Client: Which surface does this nanobody cover? Its target is a HicA family toxin from a type II toxin-antitoxin system of Nitrososphaerota.

Target sequence: MSLRNHNWRDVVKVLSRSGFQITRQKGSHIQLSHNDGRYVTVPRHDPIKEPTLKSILEQAKITKEEFFKQL

Starting nanobody: QLQLVESGGGLVQAGGSMRLSCAASGFSFINEMGWHRQAPGKQRELVAKILFDWAEYDDSVKGRFTISRDNTKNTVYLQMNSLKVEDTAVYYCAAIIYVNGGELTYWGQGTQVTVSS

The predicted pose of the binder on its target:
Amino acid sequence: MSLRNHNWRDVVKVLSRSGFQITRQKGSHIQLSHNDGRYVTVPRHDPIKEPTLKSILEQAKITKEEFFKQL
Amino acid sequence: QLQLVESGGGLVQAGGSMRLSCAASGFSFINEMGWHRQAPGKQRELVAKILFDWAEYDDSVKGRFTISRDNTKNTVYLQMNSLKVEDTAVYYCAAIIYVNGGELTYWGQGTQVTVSS
Repeated sequence: MSLRNHNWRDVVKVLSRSGFQITRQKGSHIQLSHNDGRYVTVPRHDPIKEPTLKSILEQAKITKEEFFKQL
Repeated sequence: QLQLVESGGGLVQAGGSMRLSCAASGFSFINEMGWHRQAPGKQRELVAKILFDWAEYDDSVKGRFTISRDNTKNTVYLQMNSLKVEDTAVYYCAAIIYVNGGELTYWGQGTQVTVSS
């Protein structure tokens, strides 16, 4: 299972399934917030580069395994 | 109680326009909203859906239909222009909530759209 070749929509869906809500879009980036105060930013262009996705998951406190489970 | 209430359907001549509305009540949050339609003898098919303000359309309606959403009211609209007889169907509002491992879809009762030549 690879963190390469994932679309921004799929990443947003995983974040949504993990309790994040879209709060706004700023330029080419989507901002999402969680009720516990976490927030993440997802670039709105495909594919999301692997280092960028790793950073998103770290900010969201979502493991790689959780990401693939929610995909 | 979770409820989707559609309005705006009816009879219209080909080439005409119609606007559908759907209000969702009882939901704390909805990820996507959309419209599906079912013509007699056909399967229900996606017409348009919207996540936040990002819309997707079936190819058959692109350029003619516009979906929009008021996220503060959980209300979705479908502006239908240049209507064709082929657009005749029952139109269903959908609300989609993302859940662990999947999604839940809630449907309205449908509103008839009839396009006469």

Consultant: It covers a helix carrying the target's W8, R9, K13, S16 and R17, and the neighbouring strand from Q21 to Q25. The surface mixes positive charges with polar and hydrophobic groups. All structures and binding effects here come from computation rather than experiment. Numbering runs sequentially along each chain, and each step is compared with the template, meaning the best design so far.

Client: What does W54→R in CDR2 do?

Consultant: Computed binding goes down, so the template stays. The binder's W54 lies against the target's W8, Q25 and R44, with a hydrogen bond to Q25 and a backbone one to R9. The variant cannot be placed reliably, but arginine may be repelled by R9 and R44.

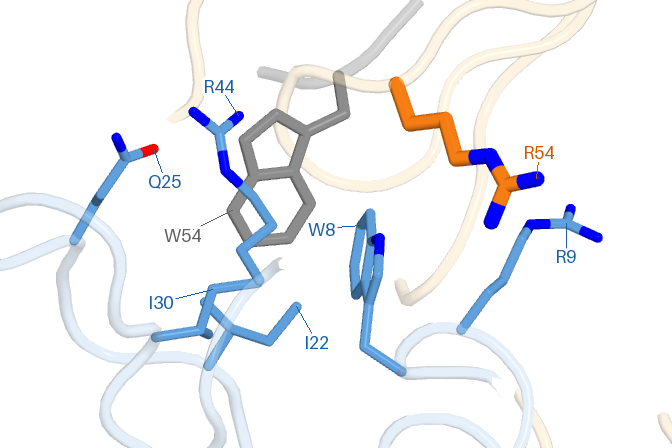
W54→R near W8, R9, Q25 and R44, with the old side chain gray, the new one orange and target residues blue. Only one of the repeated predictions is pictured each time, with dashes for its possible hydrogen bonds; the text follows the consensus of the predictions, so the two can differ.

Client: And E32→G in CDR1 with Y98→H in CDR3?

Consultant: The pair underperforms in silico. In the template, E32 forms a salt bridge with the target's R9, and Y98 rests on its K13 and S16. Losing the charge or shrinking the ring could matter, but the variant's position is uncertain and the effects cannot be separated.

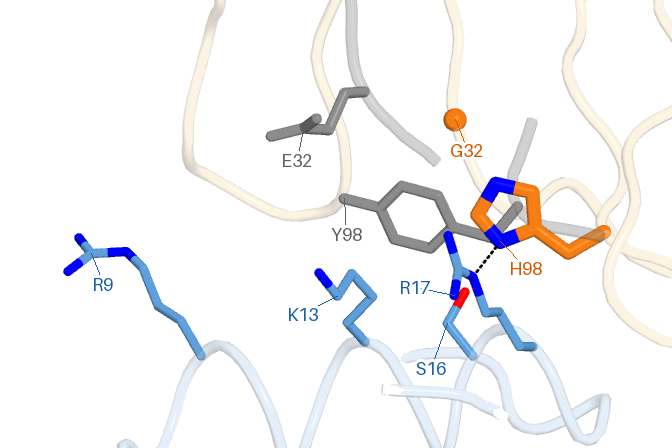
E32→G and Y98→H beside the target's R9, K13, S16 and R17.

Client: How does G102→N in CDR3 fare?

Consultant: Predicted binding is weaker. The glycine's backbone hydrogen-bonds to the target's R17. No dependable arrangement emerges for the variant, though the loop may need a shape that glycine adopts more easily.

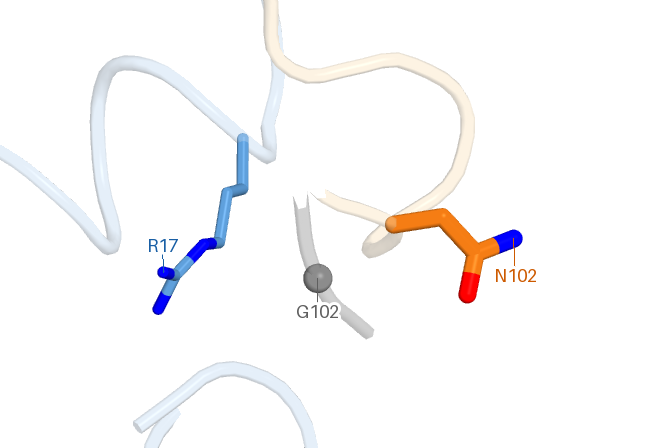
G102→N near the target's R17, with the variant overlaid on the template's pose.

Client: What about F29→Y in CDR1?

Consultant: Computed binding goes up sharply, and this becomes the template. Both rings lie against the target's Q21, but tyrosine adds a hydrogen bond to the backbone of its I22. The extra hydroxyl probably anchors the ring to the strand.

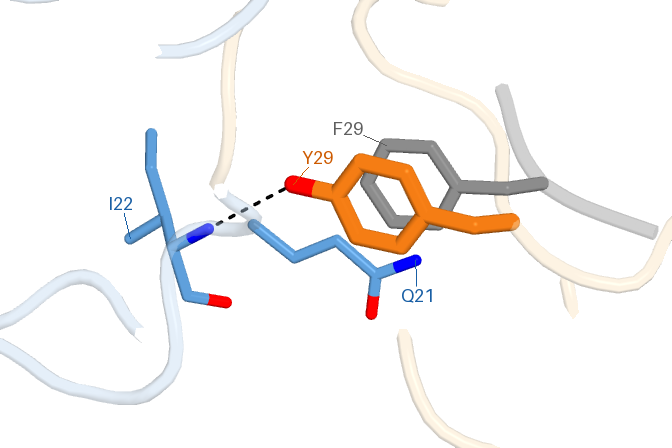
F29→Y beside the target's Q21 and I22.

Client: What follows from N100→Y in CDR3?

Consultant: Predicted binding is much stronger, so the change is carried forward. Asparagine hydrogen-bonds to the target's Q70. Tyrosine instead bonds to E66 and rests against both of these helix residues. Its longer reach and broad ring plausibly cover more surface while still supplying a polar contact.

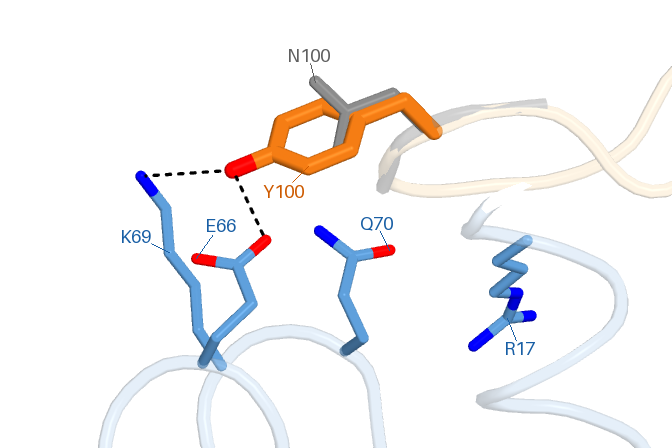
N100→Y among the target's R17, E66, K69 and Q70.

Client: Suppose the next step is Y29→F.

Consultant: Computed binding drops steeply, and Y29 stays. The bond to the target's I22 backbone disappears, and the ring only grazes Q21. Elsewhere, the binder's N31 loses a hydrogen bond to the target's S16, and its L51 loses contact with W8. One hydroxyl thus seems to help seat the wider interface.

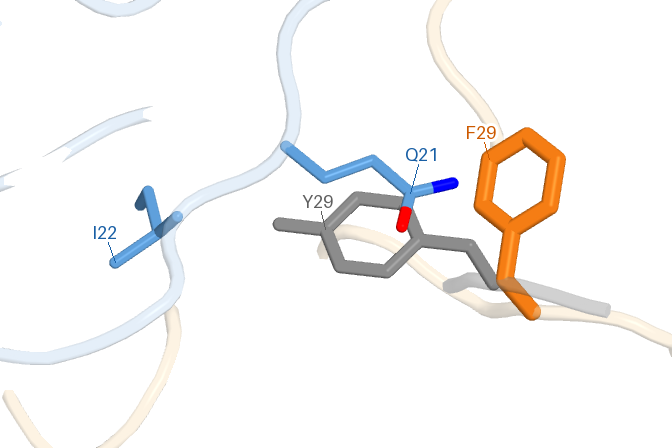
Y29→F next to the target's Q21 and I22.

Client: And Y100→S?

Consultant: It is predicted to impair binding. Serine gives up tyrosine's bond and packing with the target's E66 and only brushes R17 and Q70, probably because it is too short. The binder's Y98 also loses contact with R17, and its G101 loses a backbone bond to Q70, suggesting that Y100 supports the surrounding loop.

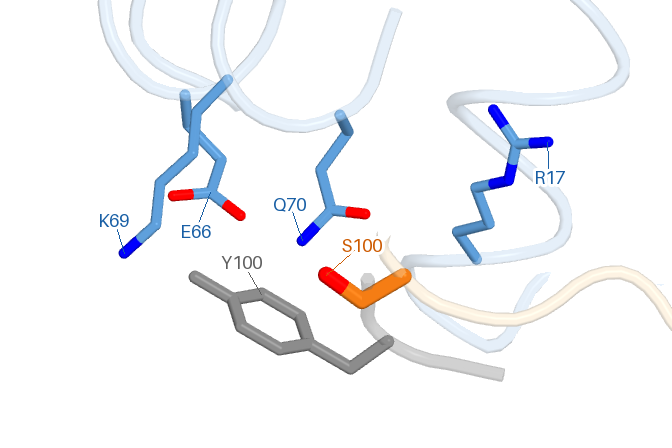
Y100→S with the target's R17, E66, K69 and Q70.

Client: What happens with G102→R?

Consultant: Predicted binding is far weaker. The backbone hydrogen bond to the target's R17 gives way to a marginal contact. A side chain may distort the loop here, and bringing two arginines together could add repulsion.

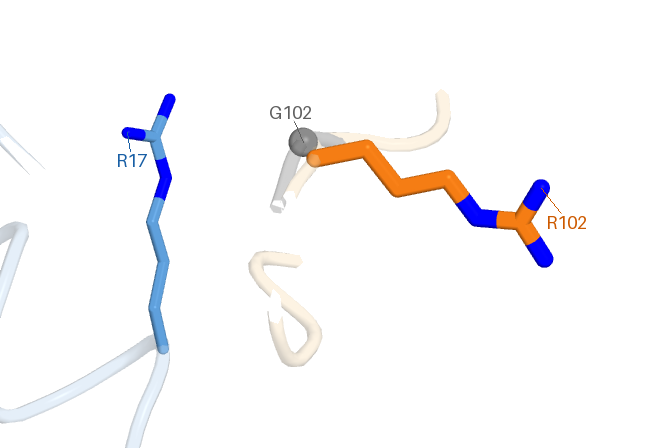
G102→R beside the target's R17.

Client: How about Y98→R?

Consultant: It underperforms by a wide margin in silico. The template's Y98 lies across the target's K13, S16 and R17. The variant has no reliable placement, but an aromatic ring suits the long stems of lysine and arginine, whereas another positive charge probably does not.

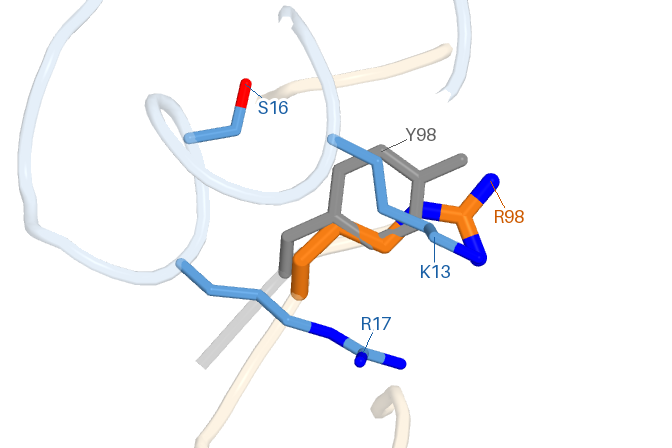
Y98→R near the target's K13, S16 and R17.

Client: What do F52→Y and A55→P do together in CDR2?

Consultant: They are predicted to improve binding, and both join the template. F52 contacts the target's I22, T23 and R24, while Y52 keeps I22 and R24. A55 has no consistent contact, and P55 just skims the target's R9. Proline might stiffen the loop, but the contacts do not explain the gain, and neither change can be credited alone.

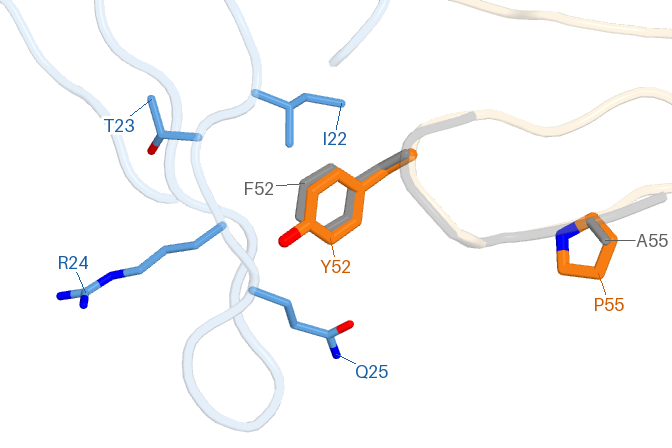
F52→Y and A55→P with the target's strand from I22 to Q25.

Client: And W54→D with Y98→L?

Consultant: Computed binding goes down. Aspartate keeps contact with the target's W8 and gains salt bridges to R9 and R44 plus a backbone bond to R9, but loses tryptophan's contacts with I22, Q25 and I30. L98 touches the same residues as Y98. Elsewhere, the binder's E32 gains salt bridges to the target's R9 and K13, its K49 comes near the like-charged K13, and its E103 loses a salt bridge to R17. The new charge pairs apparently cannot offset the losses, though neither change is isolated.

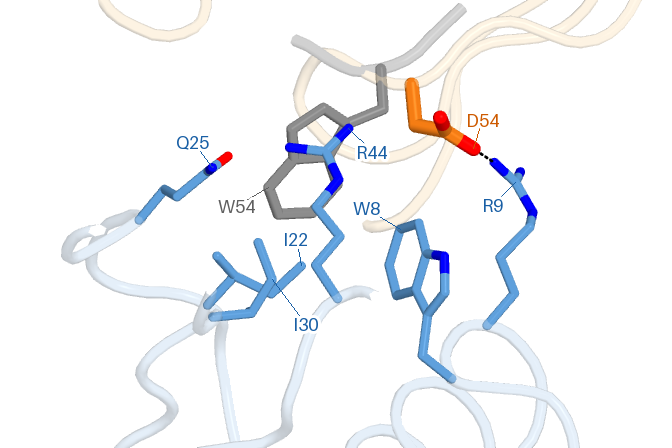
W54→D among the target's W8, R9, I22, Q25, I30 and R44.

Client: What about Y52→W with V99→R in CDR3?

Consultant: The pair underperforms the template in silico. Tryptophan keeps the contacts with the target's I22 and R24 and adds T23, while binder position 99 hardly reaches R17 with either side chain. These contacts leave the result unexplained, although extra bulk or positive charge could be responsible.

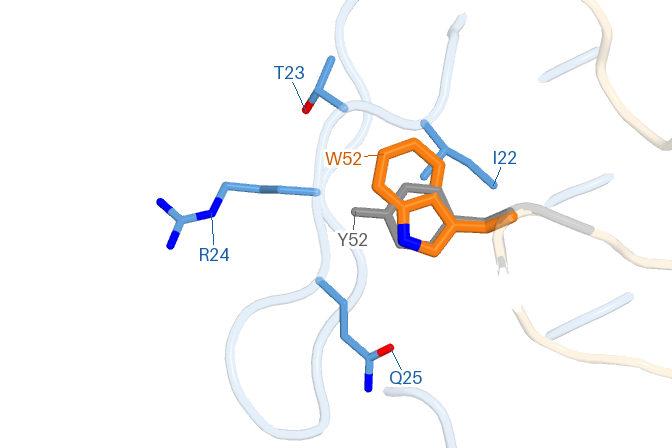
Y52→W along the target's I22, T23, R24 and Q25.

Client: How does Y52→L compare?

Consultant: Predicted binding is weaker. Leucine meets the target's Q25 instead of I22 and R24, and the binder's L51 also loses I22. A flat ring may span this strand better than a branched side chain.

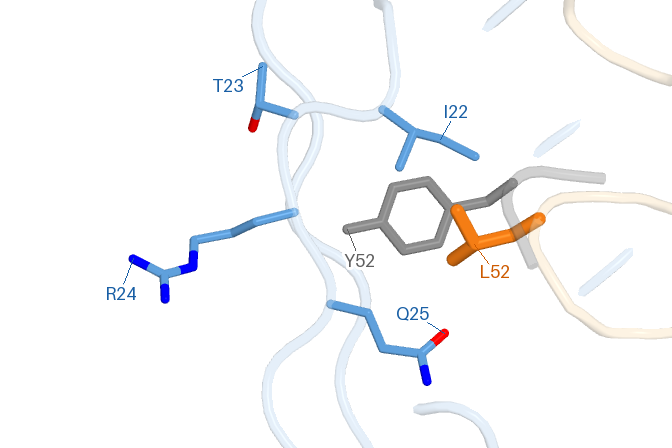
Y52→L beside the target's residues I22 to Q25.

Client: And Y52→Q?

Consultant: That change is predicted to impair binding. Glutamine retains the target's I22 but loses R24, perhaps because a narrow, flexible side chain covers less of the strand.

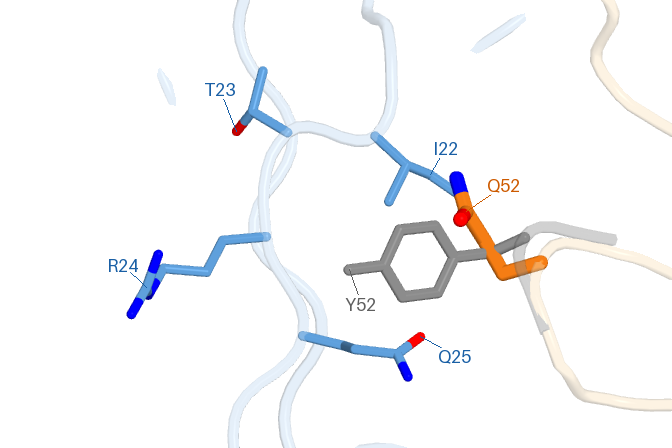
Y52→Q near the target's I22 and R24.

Client: What comes of W54→F with G101→L in CDR3?

Consultant: Computed binding is about unchanged, and the template stays. Phenylalanine still nestles against the target's W8, Q25, I30 and R44, but loses I22 and the hydrogen bond to Q25. L101 keeps glycine's backbone bond to the target's Q70 and adds packing against K69 and Q70. A loss and a gain may cancel, or both changes may matter little.

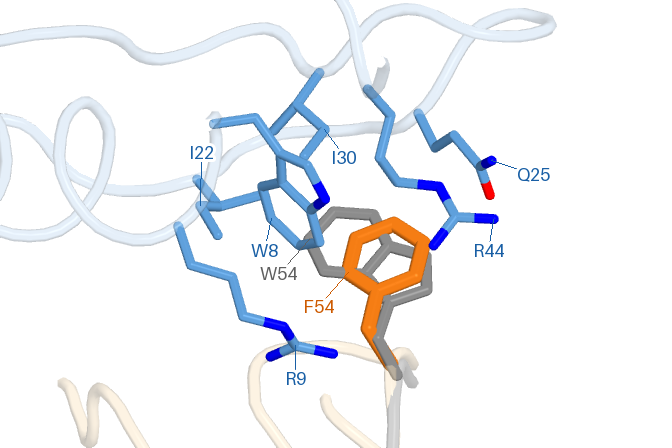
W54→F among the target's W8, I22, Q25, I30 and R44.

Client: What does G102→Y do?

Consultant: Computed binding falls. The backbone bond to the target's R17 is lost, and tyrosine makes only glancing contact. Since asparagine, arginine and tyrosine all underperform in silico, glycine's small size or backbone freedom is the likely requirement.

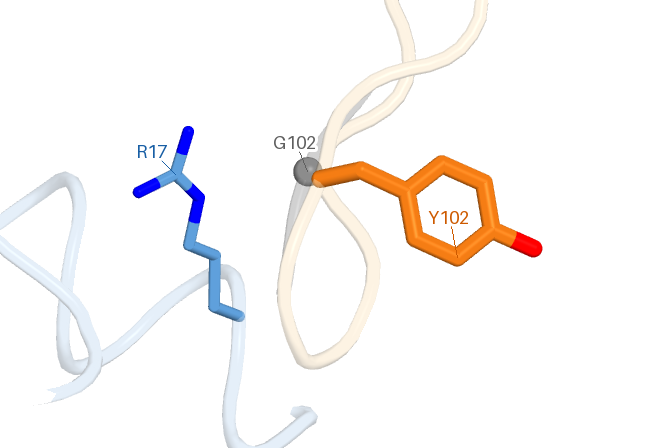
G102→Y next to the target's R17.

Client: And Y29→N?

Consultant: Predicted binding is much weaker. Asparagine scarcely meets the target's Q21 and makes no bond to the I22 backbone, while the binder's Y52 loses R24. A polar group apparently needs the ring's reach and packing to work here.

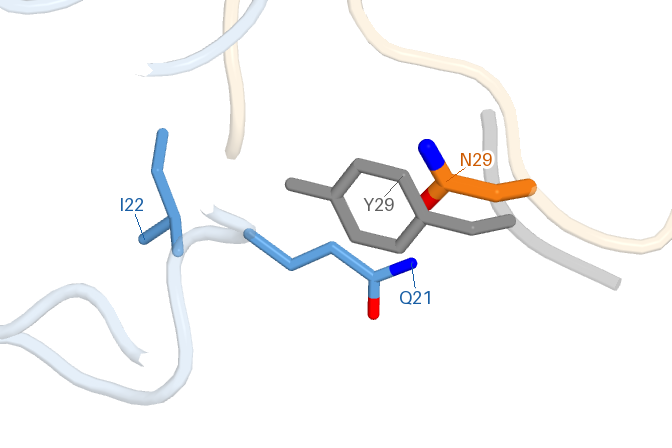
Y29→N with the target's Q21 and I22.

Client: Which design comes out best overall?

Consultant: The template carrying F29→Y, F52→Y, A55→P and N100→Y, whose predicted binding is far stronger than the starting design's. Its interface is modelled with confidence.

Final sequence: QLQLVESGGGLVQAGGSMRLSCAASGFSYINEMGWHRQAPGKQRELVAKILYDWPEYDDSVKGRFTISRDNTKNTVYLQMNSLKVEDTAVYYCAAIIYVYGGELTYWGQGTQVTVSS

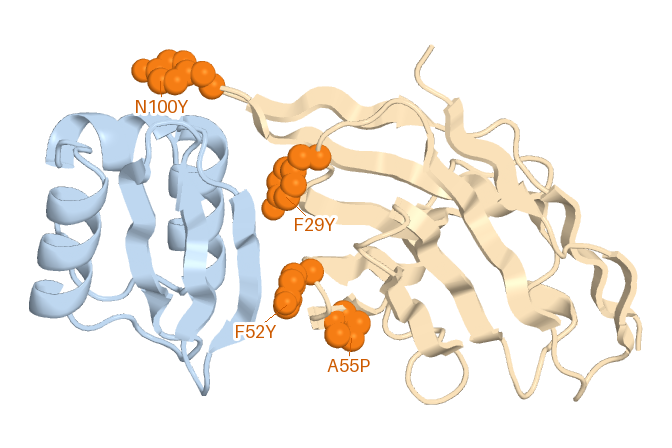
The whole final complex, with the target pale blue, the binder pale orange and side chains that differ from the start as orange spheres.

Client: So what does this target want from a binder?

Consultant: The predictions favor aromatic rings with well-placed hydrogen bonds. The clearest cases are the binder's Y29, reaching the target's I22 backbone, and its Y100, reaching E66. In CDR2 they favor Y52 across the strand, adopted together with P55, and a large ring at 54 beside the target's W8, I30 and R44. Tryptophan serves there, and phenylalanine is tolerated alongside L101. In CDR3 they favor Y98 along the helix and glycine at 102.

The final model also has the binder's L51 against W8 and I22, and its E56 and E103 paired with the target's R9 and R17, though no step varies those three. The predictions argue against arginine at 54, 98 or 102 on this positively charged surface, shorter side chains at 29, 52 or 100, and removing the hydroxyl from Y29.